The starting design was a nanobody of 118 residues, set against an acyl carrier protein from the Asgard group.

Target sequence: MSKLGRFNQLVCEVFKVNESDLSDSATPDDIEDWDSVTHMDLMALFEEEWALGLDVEEITEMTSIGLMKEILRKHGVDL

Starting nanobody: EVQLVESGGGLVQPGGSLRLSCAASDYISSKGNMGWYRQAPGKGREFVAAIMFNDMTFYADSVKGRFTISRDNSKNTVYLQMNSLRAEDTAVYYCAARKSGTSLELYWGQGTQVTVSS

Modelled complex:
């Protein structure tokens, strides 16, 4: 499975959405199940999946699907 | 456009406390984030604290246990309670809020000076 495919899978599982809901512009205001709990669950899954250490500022910056991808790419995850 | 106005800065002795306020001119989404940054003379601007989803708080290691961020949505205001202040906390403190959920760009306040000196 590609890294992008795995990213989509993790996000869809945690946020209870379909891939069609994952536009880069989607934010917590667009995704009902995106809240503080699911946000941190997803951060932990990303860290485990790709052996990352996300700092506090990066966690607070992941406020859209596109920004999640951008920050993960900065960590060398080839999305 | 959102304007952010900080207040509550001043001169305080080591070990003292201050409470900073930041009023926003317009509504900031409860699912978005607001935060505080600071800049000491000759240094870059650094993260201090943030609040997301009205209930999740984040702190830089240097302030954890001493500073508390909170938010009052009825007043479009975020607060930073600063206890056990030290000389190294001396800086201009900036309130920040995200321009949109799809951008790393922030709205910034003008800053409020905090000086910790005996």
């Amino acid at each position: 499975m590609s890294k992008l495919g795995r990213f989509n899978q993790l996000v869809c599982e945690v946020f209870k959405v379909n891939e069609s809901d994952l536009s880069d512009s989607a934010t917590p205001d667009d995704i009902e199940d995106w809240d503080s709990v699911t946000h941190m669950d997803l951060m932990a899954l990303f860290e485990e999946e790709w052996a990352l250490g996300l700092d506090v500022e990066e966690i607070t910056e992941m406020t859209s699907i596109g920004l999640m991808k951008e920050i993960l790419r900065k960590h060398g995850v080839d999305l | 456009e959102v304007q952010l106005v900080e207040s509550g800065g001043g001169l305080v002795q080591p070990g003292g406390s201050l409470r900073l306020s930041c009023a926003a001119s317009d509504y900031i989404s409860s699912k978005g984030n607001m935060g505080w940054y600071r800049q000491a003379p000759g240094k870059g601007r650094e993260f201090v604290a943030a609040i997301m989803f009205n209930d999740m708080t984040f702190y830089a290691d240097s302030v954890k246990g001493r500073f508390t961020i909170s938010r009052d949505n009825s007043k479009n205001t975020v607060y930073l309670q600063m206890n056990s202040l030290r000389a190294e906390d001396t800086a201009v403190y900036y309130c920040a809020a995200r321009k949109s959920g799809t951008s790393l760009e922030l709205y910034w306040g003008q800053g409020t000076q905090v000086t910790v000196s005996s």

Residues are numbered sequentially along each chain, without an antibody numbering scheme. Every structure and effect on binding described here came from computation, not experiment.

All three binding loops (CDRs) met the target. In CDR1, Ser29, Lys31 and Asn33 made hydrogen bonds. In CDR2, Phe53 lay against the target's Pro28, Trp34, Asp35, Ser36 and His39, while Met52, Met56 and Phe58 covered a neighbouring, largely helical surface. CDR3 was hydrogen-bonded around the target's Thr60, Thr63 and Ser64, and the framework reached its Val56 and Glu57.

Each variant carried one substitution in the nanobody and was compared with the working design, the best up to that point.

## Variant 1: Ser29Asn

Carrying Ser29Asn, the binder was predicted to be greatly impaired in binding. Ser29, in CDR1, had hydrogen-bonded to the target's Asp29. Asparagine can also donate hydrogen bonds, but its larger amide may not have fitted. The variant could not be placed reliably on the target, so the cause remained uncertain.

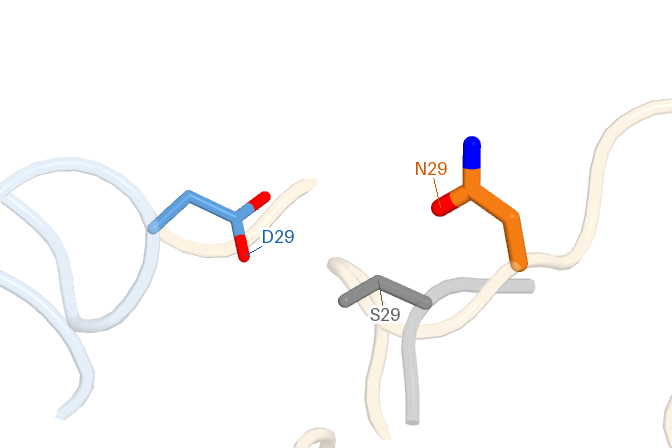
Ser29Asn beside the target's Asp29, with the old side chain gray, the new one orange and target residues blue. These views use one predicted model apiece and draw its polar contacts as dashes; the text goes by what most predictions agree on, which may be fewer bonds.

## Variant 2: Ala50Val

Judged against the working design, Ala50Val conferred much weaker predicted binding. Ala50, in CDR2, had only grazed the target's Thr60. A branched valine may have crowded the interface or the nanobody itself, but no trustworthy model of the complex emerged to check this. The starting design remained in place.

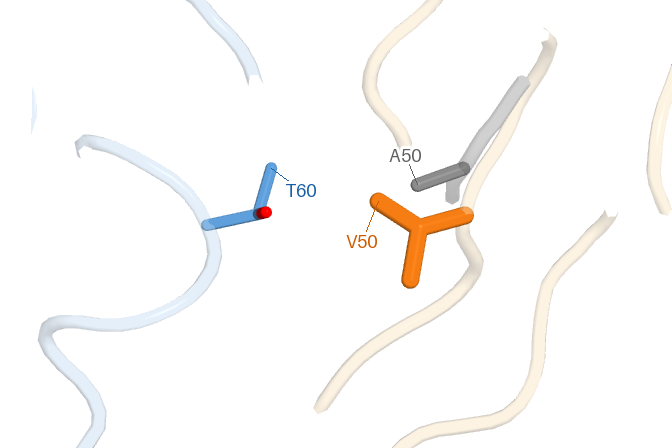
Ala50Val with the target's Thr60.

## Variant 3: Gly101Pro

With Gly101Pro, the computed affinity rose, and this became the working design. The backbone of Gly101, in CDR3, had hydrogen-bonded to the target's Thr63 and Ser64. Proline kept the Thr63 bond, gave up bonding to Ser64 and laid its ring against Thr27.

Elsewhere, the binder's Tyr37 settled against the target's Glu57, while Lys31 lost hold of Pro28 and Phe53 of Ser36. A stiffer loop and the new packing plausibly outweighed these losses.

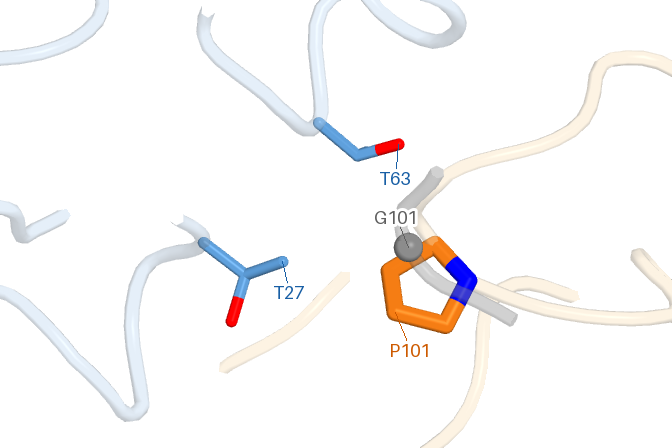
Gly101Pro with the target's Thr27 and Thr63.

## Variant 4: Arg98Pro

Arg98Pro was classified as strongly affinity-reducing in the prediction. Arg98, in CDR3, had hydrogen-bonded to the target's Thr63, whereas proline made no lasting contact. The binder's Pro101 also came away from the target's Thr27, suggesting that the substitution disturbed the loop as well as removing a bond.

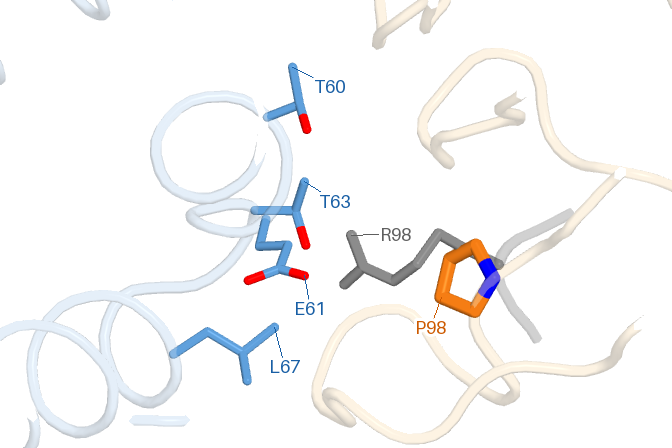
Arg98Pro near the target's Thr60, Glu61, Thr63 and Leu67.

## Variant 5: Leu106Lys

Introducing Leu106Lys increased the predicted affinity, and the substitution joined Gly101Pro in the working design. Leu106, in CDR3, had no consistent contact with the target. Lysine just reached the target's Glu57 and Glu61. No salt bridge was seen, but a positive charge near these acidic side chains may have supplied a looser attraction.

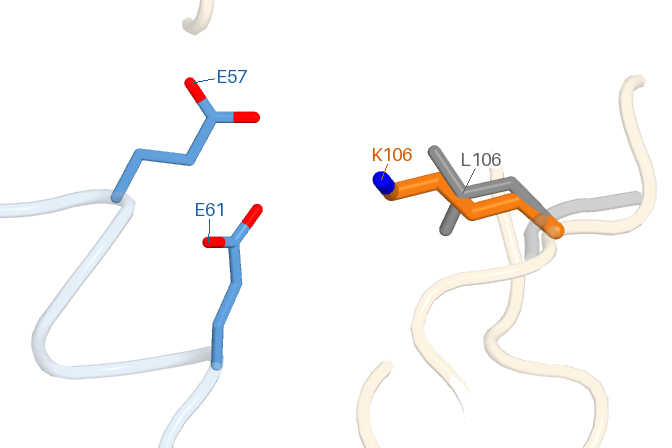
Leu106Lys with the target's Glu57 and Glu61.

## Variant 6: Leu104Tyr

The Leu104Tyr variant was judged worse in predicted binding than the working design. Leu104, in CDR3, had rested on the target's Glu61 and Leu67. Tyrosine kept these contacts and extended to Glu70 and Ile71. Touching more of the target did not help, perhaps because the rigid, polar-tipped ring fitted less comfortably than leucine.

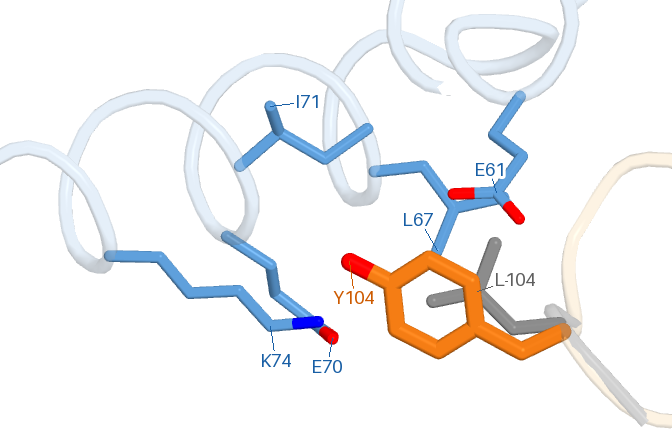
Leu104Tyr among the target's Glu61, Leu67, Glu70, Ile71 and Lys74.

## Variant 7: Tyr59His

Carrying Tyr59His, the binder was essentially unchanged in modelled binding. Both tyrosine and histidine at this CDR2 position only brushed the target's Val56, so the side chain probably contributed little to the interface. The working design kept Tyr59.

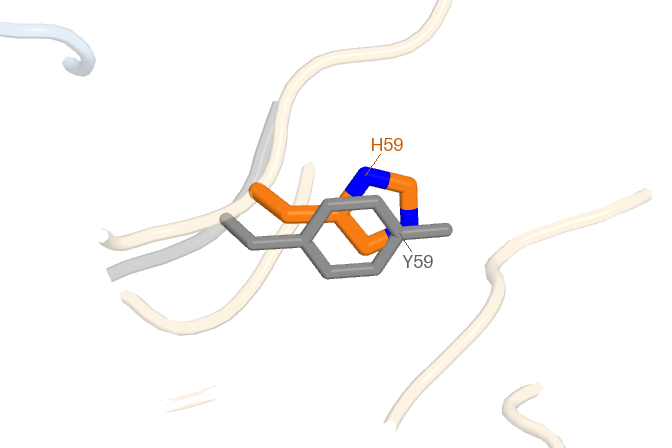
Tyr59His, with no target residue close enough to be drawn.

## Variant 8: Phe58Tyr

Against the working design, Phe58Tyr conferred diminished predicted binding. Phe58, in CDR2, had nestled against the target's Met40, Val56, Ile59 and Thr60, and tyrosine touched the same residues. The contacts alone did not explain the loss. One possibility was that the added hydroxyl shed water in this mostly nonpolar patch without finding a hydrogen-bond partner.

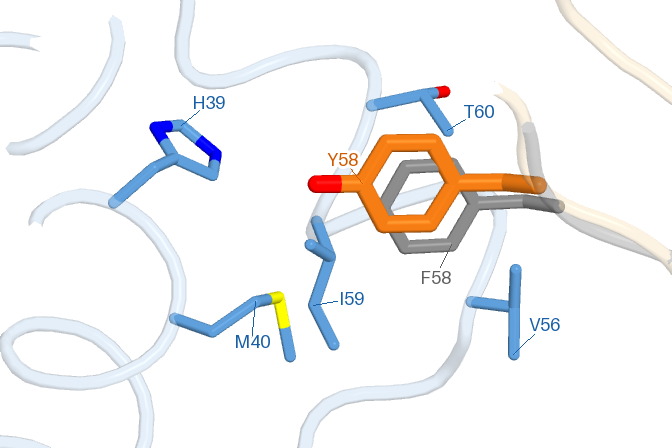
Phe58Tyr among the target's His39, Met40, Val56, Ile59 and Thr60.

## Variant 9: Ser103Thr

With Ser103Thr, the predicted affinity stayed about where it was. Serine and threonine at this CDR3 position both made only glancing contact with the target's Leu67. The extra methyl group apparently found little to bury itself against, and Ser103 was retained.

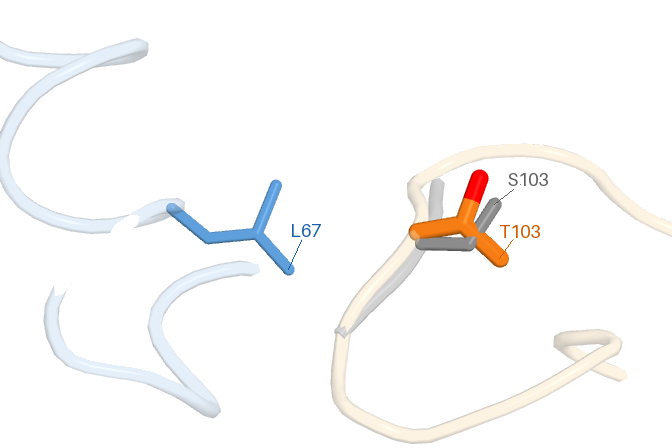
Ser103Thr with the target's Leu67.

## Variant 10: Pro101Phe

The prediction classed Pro101Phe as affinity-reducing. Like proline, phenylalanine lay against the target's Thr27 and made the backbone hydrogen bond to Thr63. It also pressed against Pro28, Asp29 and Thr63. That it still fared worse suggested that proline's compact shape or its restraint on CDR3 mattered more than added surface.

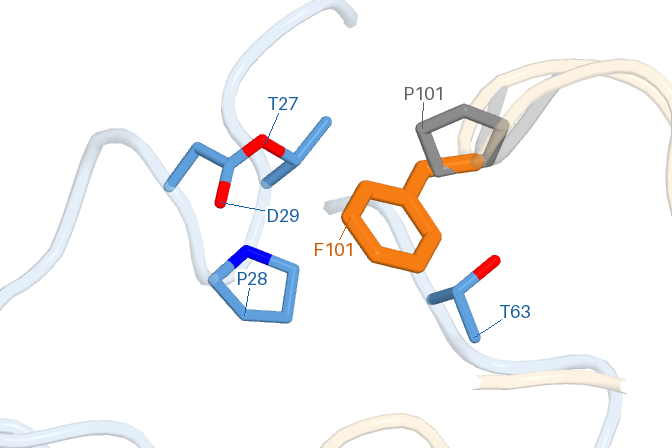
Pro101Phe with the target's Thr27, Pro28, Asp29 and Thr63.

## Variant 11: Tyr59Phe

Introducing Tyr59Phe left the computed affinity much the same. Phenylalanine skimmed the target's Val56 just as tyrosine had. Together with the histidine variant, this indicated a peripheral position where neither the hydroxyl nor the type of ring mattered much. Tyr59 again stayed.

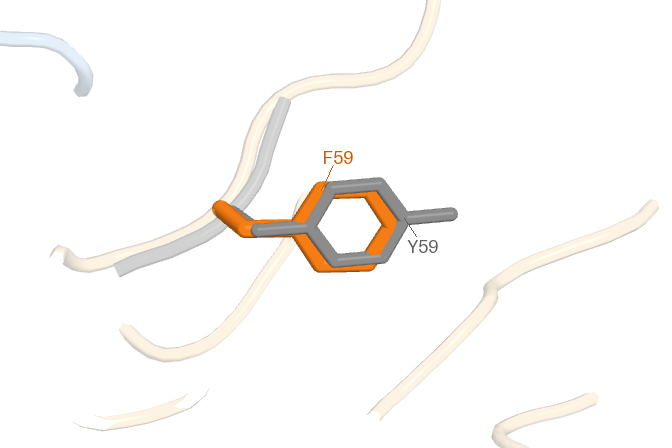
Tyr59Phe, with no target residue near enough to be shown.

## Variant 12: Phe53Asn

The predicted binding of the Phe53Asn variant was judged far worse. In the working design, this CDR2 ring had covered the target's Pro28, Trp34, Asp35 and His39. Asparagine lost all of that packing and only fleetingly met Asp29. A small polar amide was probably a poor replacement for a broad aromatic face on this patch.

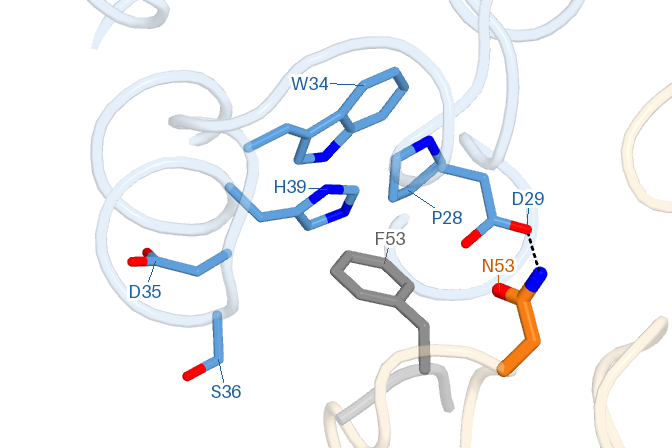
Phe53Asn near the target's Pro28, Asp29, Trp34, Asp35, Ser36 and His39.

## Variant 13: Pro101Arg

Carrying Pro101Arg, the binder was severely impaired in modelled binding. Arginine preserved the contact with the target's Thr27 and the backbone bond to Thr63, leaned on Thr63 and formed a salt bridge with Asp29. The binder's Asn54 also gained contact with the target's Ser36.

These additions did not account for the outcome. As with phenylalanine, losing proline's rigidity may have been costly, and an exposed salt bridge often repays little.

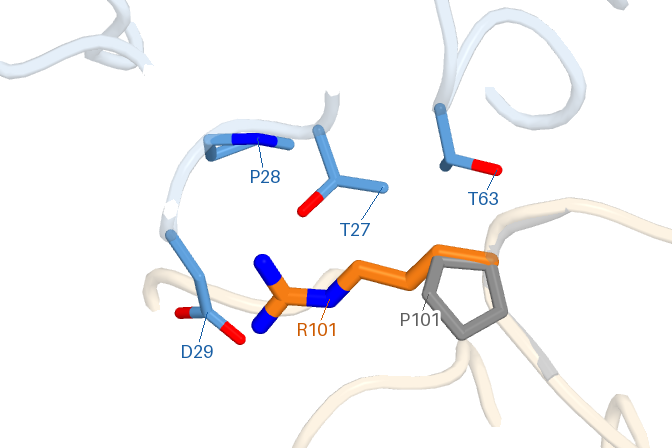
Pro101Arg with the target's Thr27, Pro28, Asp29 and Thr63.

## Variant 14: Arg98Asn

Relative to the working design, Arg98Asn weakened predicted binding. Asparagine lost arginine's hydrogen bond to the target's Thr63 and made no stable contact of its own, although the binder's Pro101 gained a backbone bond to the target's Ser64. The penalty was milder than with proline, but both results suggested that arginine's long polar reach was useful.

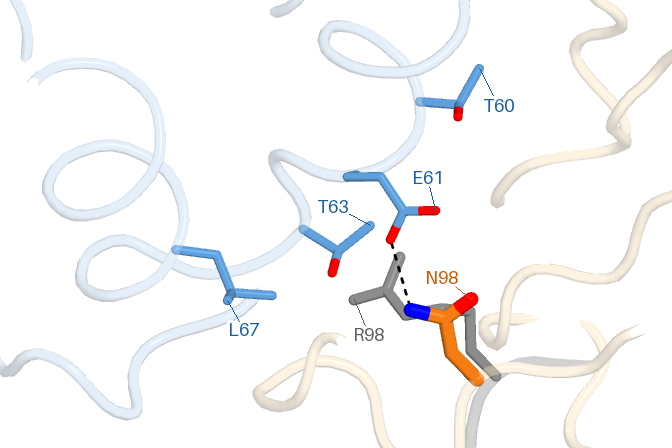
Arg98Asn near the target's Thr60, Glu61, Thr63 and Leu67.

## Variant 15: Thr102Ser

With Thr102Ser, the expected affinity fell. Thr102, in CDR3, had sat against the target's Ser25. Serine made only faint contacts with Ser25, Thr27, Ser64 and Leu67, so threonine's methyl group had probably provided the snugger fit.

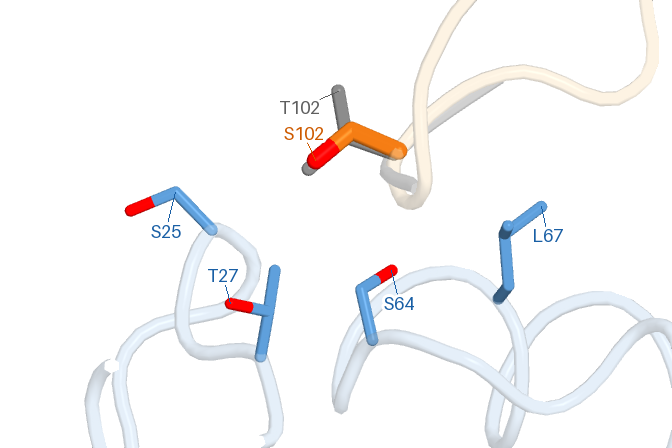
Thr102Ser with the target's Ser25, Thr27, Ser64 and Leu67.

## Variant 16: Asn54Trp

Asn54Trp was classified as affinity-enhancing by the computation and was carried forward. Asn54, in CDR2, had scarcely reached the target's Asp35 and Ser36. Tryptophan spread across Pro28, Trp34, Asp35, Ser36 and His39, and the binder's Thr102 gained contact with the target's Ser64.

This was the patch originally covered by Phe53, which now lay against the target's Pro28 and Thr63. The large indole ring probably covered it more fully while leaving its neighbour usefully engaged.

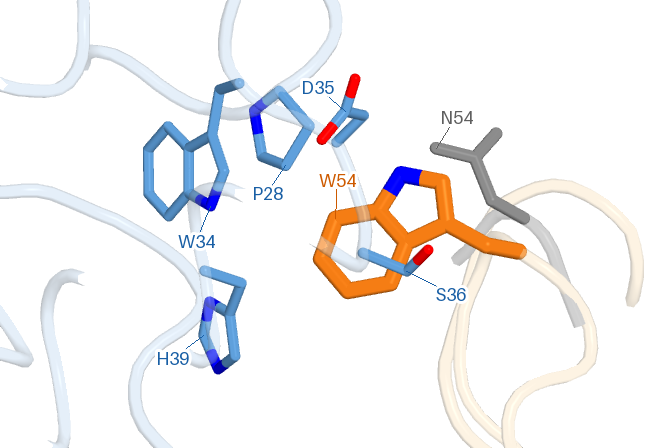
Asn54Trp with the target's Pro28, Trp34, Asp35, Ser36 and His39.

## What this target wants from a binder

The best design combined Gly101Pro+Leu106Lys+Asn54Trp. It was predicted to bind far better than the starting design, and its interface was modelled with confidence.

Final nanobody: EVQLVESGGGLVQPGGSLRLSCAASDYISSKGNMGWYRQAPGKGREFVAAIMFWDMTFYADSVKGRFTISRDNSKNTVYLQMNSLRAEDTAVYYCAARKSPTSLEKYWGQGTQVTVSS

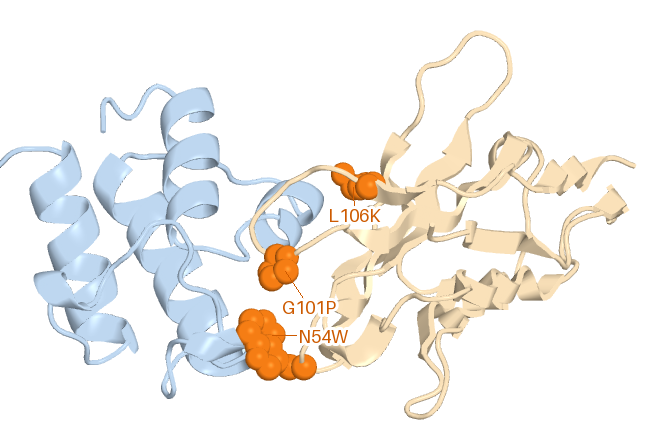
The whole final complex, with the target pale blue, the binder pale orange and the side chains that differ from the start as orange spheres.

The predictions favored aromatic packing from CDR2: tryptophan at 54 over the target's Pro28 and Trp34 to His39 region, phenylalanine beside it at 53, and phenylalanine at 58 against the target's Met40, Val56, Ile59 and Thr60.

In CDR3, they favored arginine at 98 to reach the target's Thr63, proline at 101 against Thr27, threonine at 102 against Ser25 and Ser64, and leucine at 104 against Glu61 and Leu67. Lysine was preferred at 106, near the target's acidic Glu57 and Glu61. The binder's Asn33, Tyr37, Phe47, Met52 and Met56 also contributed contacts but were never varied, while positions 59 and 103 tolerated the substitutions tried.

The predictions argued against enlarging the binder's Ser29 or Ala50, shortening Arg98 or Thr102, placing a small polar residue at 53, and adding a hydroxyl at 58. They also disfavored the bulkier side chains tried at 101 and 104, even though these touched more of the target.